Design review of a minibinder for the LMCD1 LIM domain

This site on the LIM zinc-binding domain of human LIM and cysteine-rich domains protein 1 (LMCD1) poses a mixed chemical problem. It presents a strand edge with backbone groups to satisfy, aromatic and aliphatic side chains to bury, and loops carrying both kinds of charge. All structures and binding effects here are computed estimates, not measurements.

Target sequence: YVCELCKGAAPPDSPVVYSDRAGYNKQWHPTCFVCAKCSEPLVDLIYFWKDGAPWCGRHYCESLRP

Starting binder: SMRYIIFFPSEREGYRLYNYVRRLRIRGVRVRIVREGGEYIVYVRASRRTIYDIFMWMMRNLHRANVVDVDDSPEAAREFRRVMGQ

Predicted structure:
């Protein structure tokens, strides 16, 4: 696969794959699966999808405030 | 305005989220849990304020989850309609 963040090739195993049921057929290196706003690692954590990229809960929720 | 959110919690935490949302007893909130391919998936329709409260609870009480608003994915929107009876 090709990592969505760095565009580099990766091993055959894709350690981070979002669900196809959510409509994102993109893959990342584990070290590249980070919050779009603050670069916090998101592997095995809670993350939200916004604008085709993953976001941590803090920055995602801040983006929802009036 | 109403939001339509799909939650992909860890295997064992789907019912924790589902039960939390059900127990809120807020008018206009709809929640459904399904099991597909060995995963639990939780679908919620609720006001923006209620969805925010669910997110805050989830971040304090769950360990892992993938969360998508249907406005961010046409495929998620189709899946939400399929499950919630739209």
């Amino acid at each position: 696969y090709v990592c969505e963040l760095c565009k580099g090739a990766a091993p055959p195993d894709s350690p981070v794959v979002y669900s196809d049921r959510a409509g994102y057929n993109k893959q990342w290196h584990p070290t590249c699966f980070v919050c779009a706003k603050c670069s916090e690692p998101l592997v095995d954590l809670i993350y939200f999808w916004k604008d085709g990229a993953p976001w941590c809960g803090r920055h995602y929720c801040e983006s929802l405030r009036p | 305005s109403m939001r339509y959110i799909i939650f992909f919690p860890s295997e064992r935490e789907g019912y924790r989220l589902y039960n939390y949302v059900r127990r809120l007893r807020i008018r206009g909130v709809r929640v459904r849990i399904v099991r597909e391919g060995g995963e639990y998936i939780v679908y919620v329709r609720a006001s923006r304020r209620t969805i925010y409260d669910i997110f805050m609870w989830m971040m304090r009480n769950l360990h892992r989850a993938n969360v998508v608003d249907v406005d961010d994915s046409p495929e998620a929107a189709r899946e939400f309609r399929r499950v919630m009876g739209q």

The 86-residue binder pairs its fourth strand with target L45 to W49 and rests its second helix against target F48, Y60, C61 and L64. Each candidate is made from the parent sequence, the best design so far, which only a predicted improvement replaces.

Judged against the parent sequence, the R64N/N66I candidate's predicted hold is neither firmer nor looser. In the binder loop before the pairing strand, N64 keeps target D44 but loses L45. Binder I66 gives up a hydrogen bond to target W49, while binder Y4 gains one to target Y60, so the changes may offset each other.

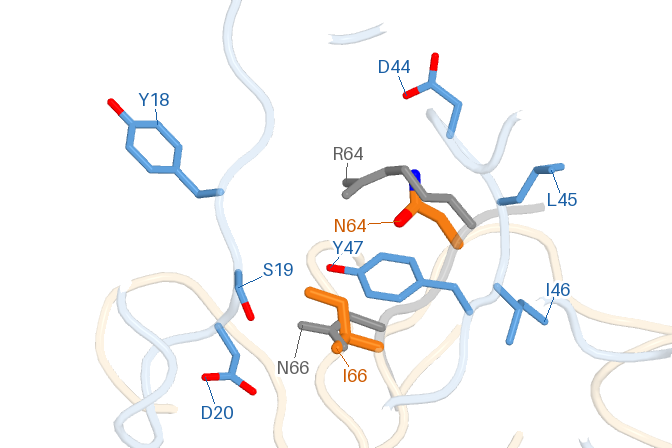
R64N/N66I near target D20, D44 and Y47, with old side chains gray, new ones orange and target residues blue. These views use one predicted model apiece and draw its polar contacts as dashes; some don't hold up in repeat predictions, and the text doesn't count them.

My read on A65I is a large loss in predicted affinity. This alanine hydrogen-bonds through its backbone to target L45 and Y47 and lies against I46. With isoleucine there is no reliable bound structure, perhaps because a branched side chain crowds the strand pairing.

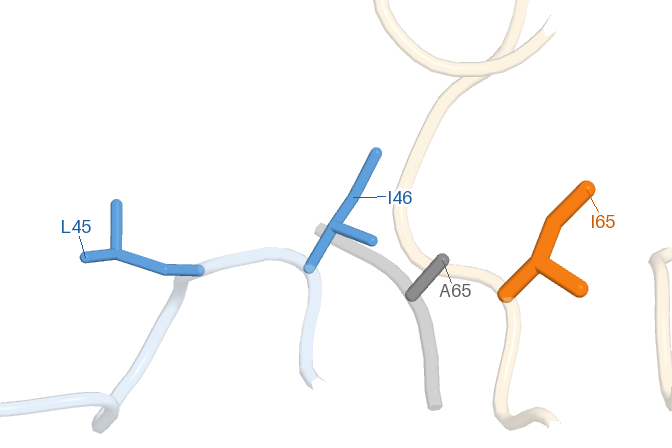
A65I beside target L45 and I46.

With F55W/M59T included, the binder is expected to underperform the parent sequence badly. In its second helix, F55 covers target F48, Y60, C61 and L64, and M59 meets target G57. The candidate cannot be placed with confidence; either the larger ring or the shorter, polar threonine could spoil this hydrophobic fit.

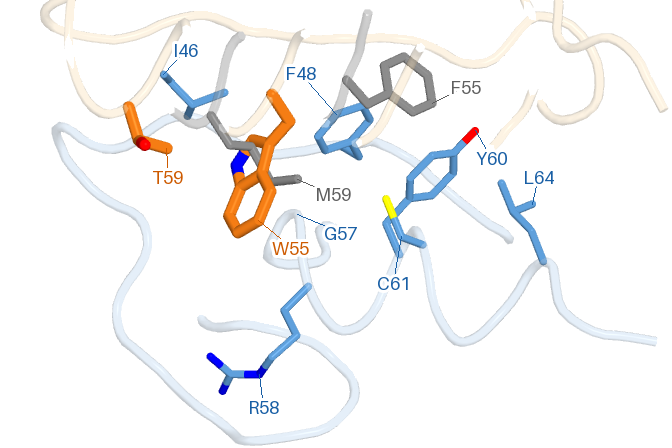
F55W/M59T facing target F48, G57, Y60, C61 and L64.

The modelled hold of Y52F/M56F is looser than that of the parent sequence. On the same helix, F52 touches target C61 and adds L64, but F56 finds no lasting partner where methionine grazed C61. Binder F55 loses target C61 and L64, suggesting a less well seated helix.

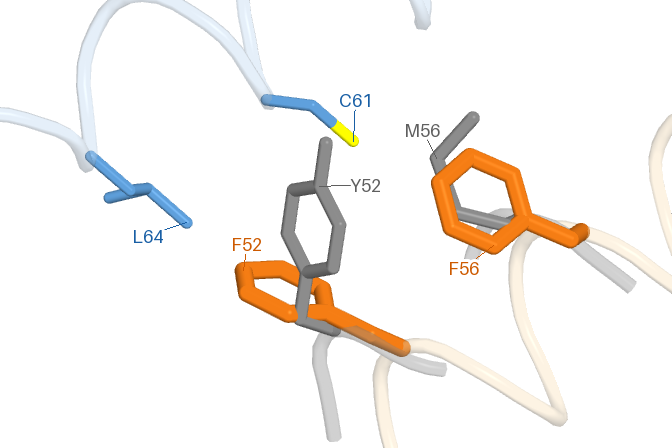
Y52F/M56F beside target C61 and L64.

I read E39D/D69Y as a large predicted loss. Binder E39, in the third strand, forms a salt bridge with target R21, while binder D69 only brushes target Y60. Aspartate may fall short or tyrosine may intrude, but no dependable complex emerges to distinguish them.

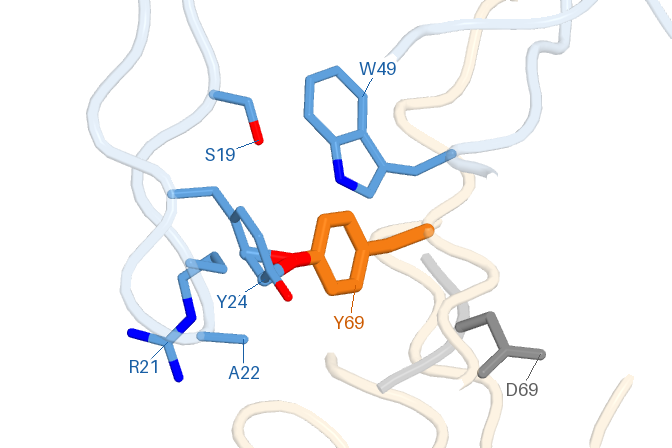
D69Y near target R21, Y24 and W49, with the old binder laid onto the new pose.

With E36Q, the binder is predicted to trail the parent sequence, though with some doubt. This second-strand position goes from grazing target R21 to hydrogen-bonding with it. However, binder A65 loses its backbone bond to target L45, which may outweigh the gain.

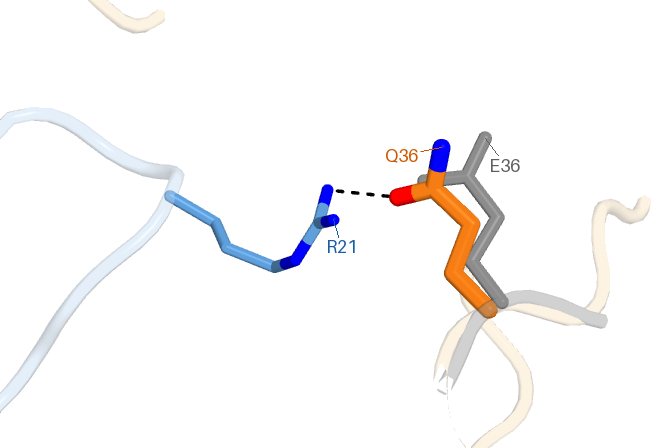
E36Q beside target R21.

V67Y gives a far looser computed hold. Binder V67 pairs with the backbone of target Y47 and W49 and rests against F48. Tyrosine yields no trustworthy arrangement, plausibly because its ring cannot fit where the strands meet.

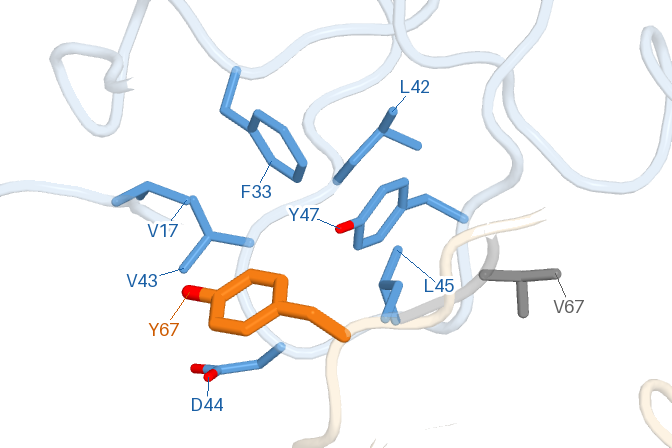
V67Y near target F33, L45 and Y47, with the old binder laid onto the new pose.

My read on N66E is a gain in predicted affinity. Asparagine touches target Y47 and W49, hydrogen-bonding to the latter. Glutamate keeps these contacts, adds hydrogen bonds to target S19 and Y47, and forms a salt bridge with R21. Its reach and negative charge appear to suit this cluster of donors, and the mutation is carried forward.

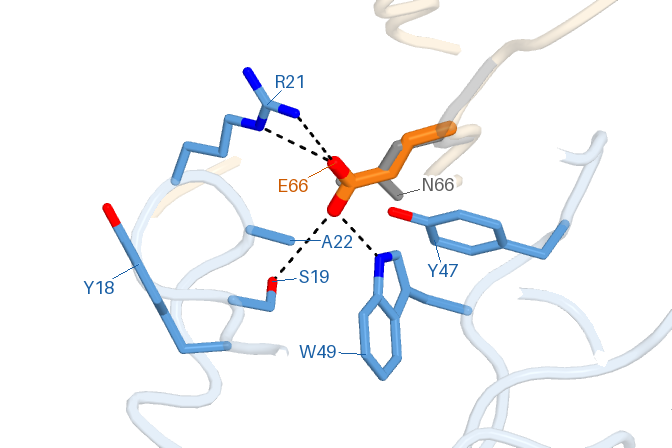
N66E among target S19, R21, Y47 and W49.

With A65W/E66M, the binder is expected to underperform the new parent sequence. Binder W65 retains the backbone bond to target Y47 but loses that to L45. Methionine lies against target R21, Y47 and W49 without glutamate's polar bonds. Either loss could matter, although the complex evidently can accommodate some bulk at binder position 65.

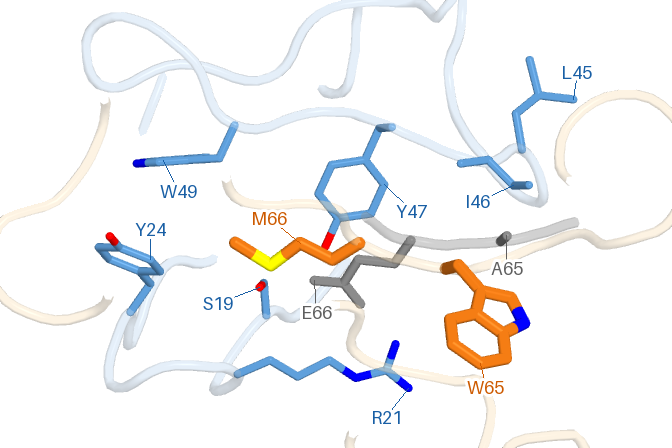
A65W/E66M near target R21, L45, Y47 and W49.

The modelled hold of R64K/E79D is firmer, and both mutations join the parent sequence. Binder K64 makes a salt bridge with target D44, where arginine simply rested against D44 and L45. Position 79, in the binder's third helix, has no stable contact before or after. Lysine is the likelier contributor, but neither mutation is tested alone.

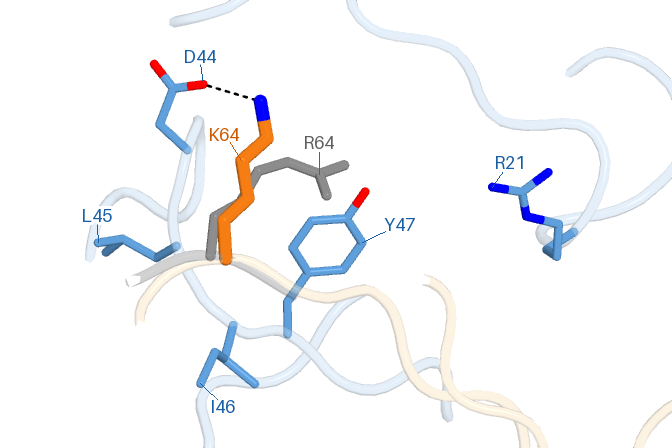
R64K beside target D44 and L45.

E66W reads as a large loss in predicted affinity. Tryptophan spreads over target S19 to A22 but gives up glutamate's hydrogen bonds and salt bridge, and binder E39 also loses its bridge to target R21. Added surface seems a poor substitute for polar pairing.

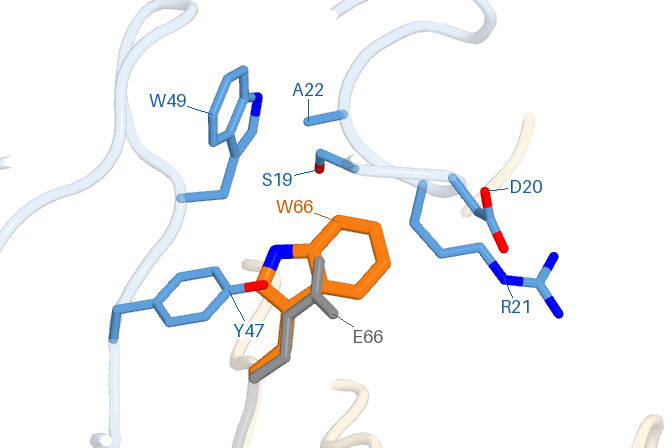
E66W against target S19, D20, R21, A22 and Y47.

With A65M, the binder is predicted to fall far behind the parent sequence. No convincing complex remains to show alanine's backbone bonds to target L45 and Y47. Since methionine is flexible and unbranched, size seems to matter here beyond branching alone.

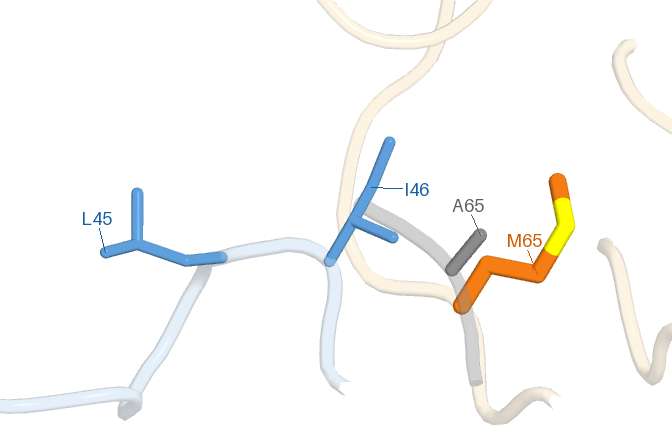
A65M beside target L45 and I46.

R48E/V68Y has a looser computed hold. Binder Y68, on the pairing strand, extends valine's contact with target R21 and hydrogen-bonds to S19 and W49. In the second helix, E48 loses arginine's bond to the target L64 backbone, and binder Y52 and M56 shed contacts too. Which mutation is responsible remains unresolved.

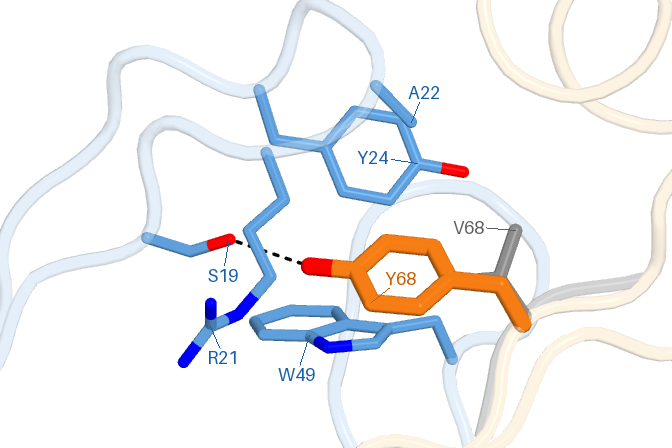
V68Y among target S19, R21, Y24 and W49.

I read E66V as another large predicted loss. Valine touches only target Y47, forfeiting the polar network with S19, R21 and W49, and binder A65 loses its bond to target L45. This supports a role for glutamate's carboxylate.

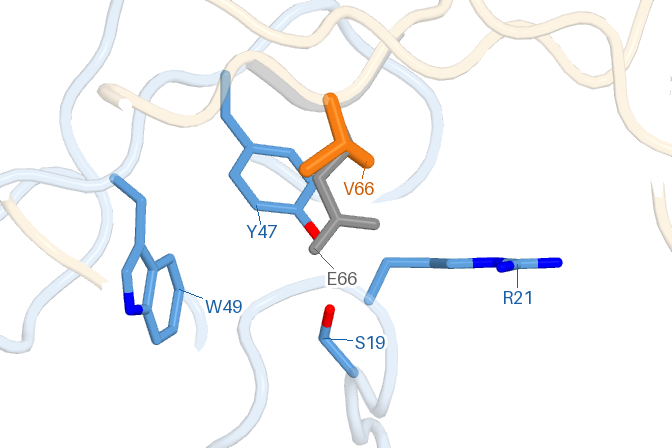
E66V near target S19, R21, Y47 and W49.

With R48V/H63A, the binder is expected to fall well short of the parent sequence. Binder V48 lets go of target L64, and loop residue A63 lacks histidine's backbone bond to target I46. Alanine has the same backbone groups, so the loop's shape may have changed.

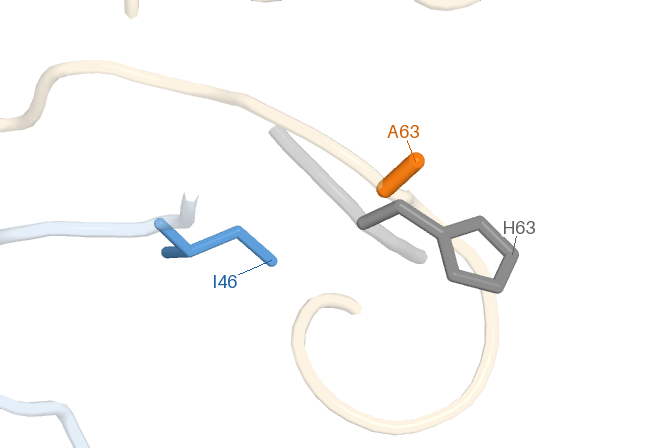
H63A beside target I46.

Judged against the parent sequence, R48I has a firmer predicted hold and is kept. Isoleucine loses arginine's bond to target L64 and has no stable partner, so its own contacts do not explain the gain. The binder shifts, bringing its F8 against target R21 and A22 while its Y4 leaves target Y60. Arginine thus looks dispensable, which casts suspicion on H63A in the previous candidate without isolating it.

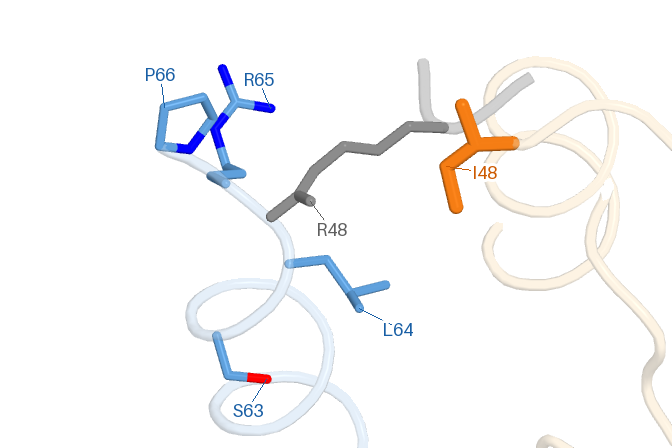
R48I near target S63, L64 and R65.

The best design combines R48I/R64K/N66E/E79D and is predicted to bind far better than the start, with a confidently modelled interface.

Final binder: SMRYIIFFPSEREGYRLYNYVRRLRIRGVRVRIVREGGEYIVYVRASIRTIYDIFMWMMRNLHKAEVVDVDDSPEAARDFRRVMGQ

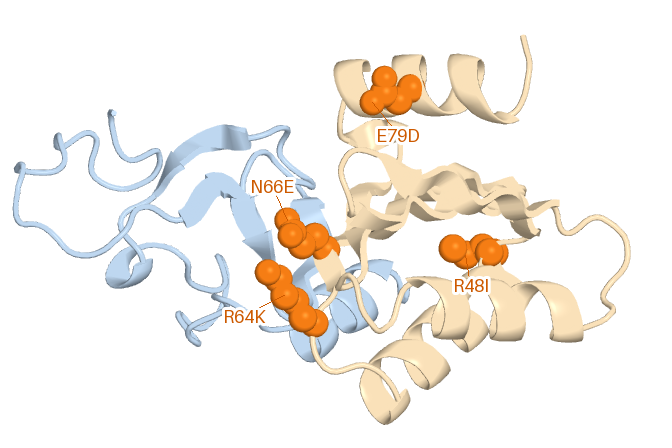
The final complex, with the target pale blue, the binder pale orange and side chains that differ from the start as orange spheres.

The predictions favor a binder strand paired with target Y47 and W49, carrying a small alanine at 65, a compact valine at 67 and, between them, a glutamate that reaches target Y47 and the R21 loop. They also favor retaining binder F55 and M59 over the hydrophobic patch around target F48, E39 near target R21, K64 near target D44, and H63 in the loop, although that evidence comes from paired mutations. At binder position 48, isoleucine is preferred to arginine for reasons that seem indirect. The changes to avoid are added bulk at 65 or 67 and a hydrophobic replacement for E66, even one that touches more of the target.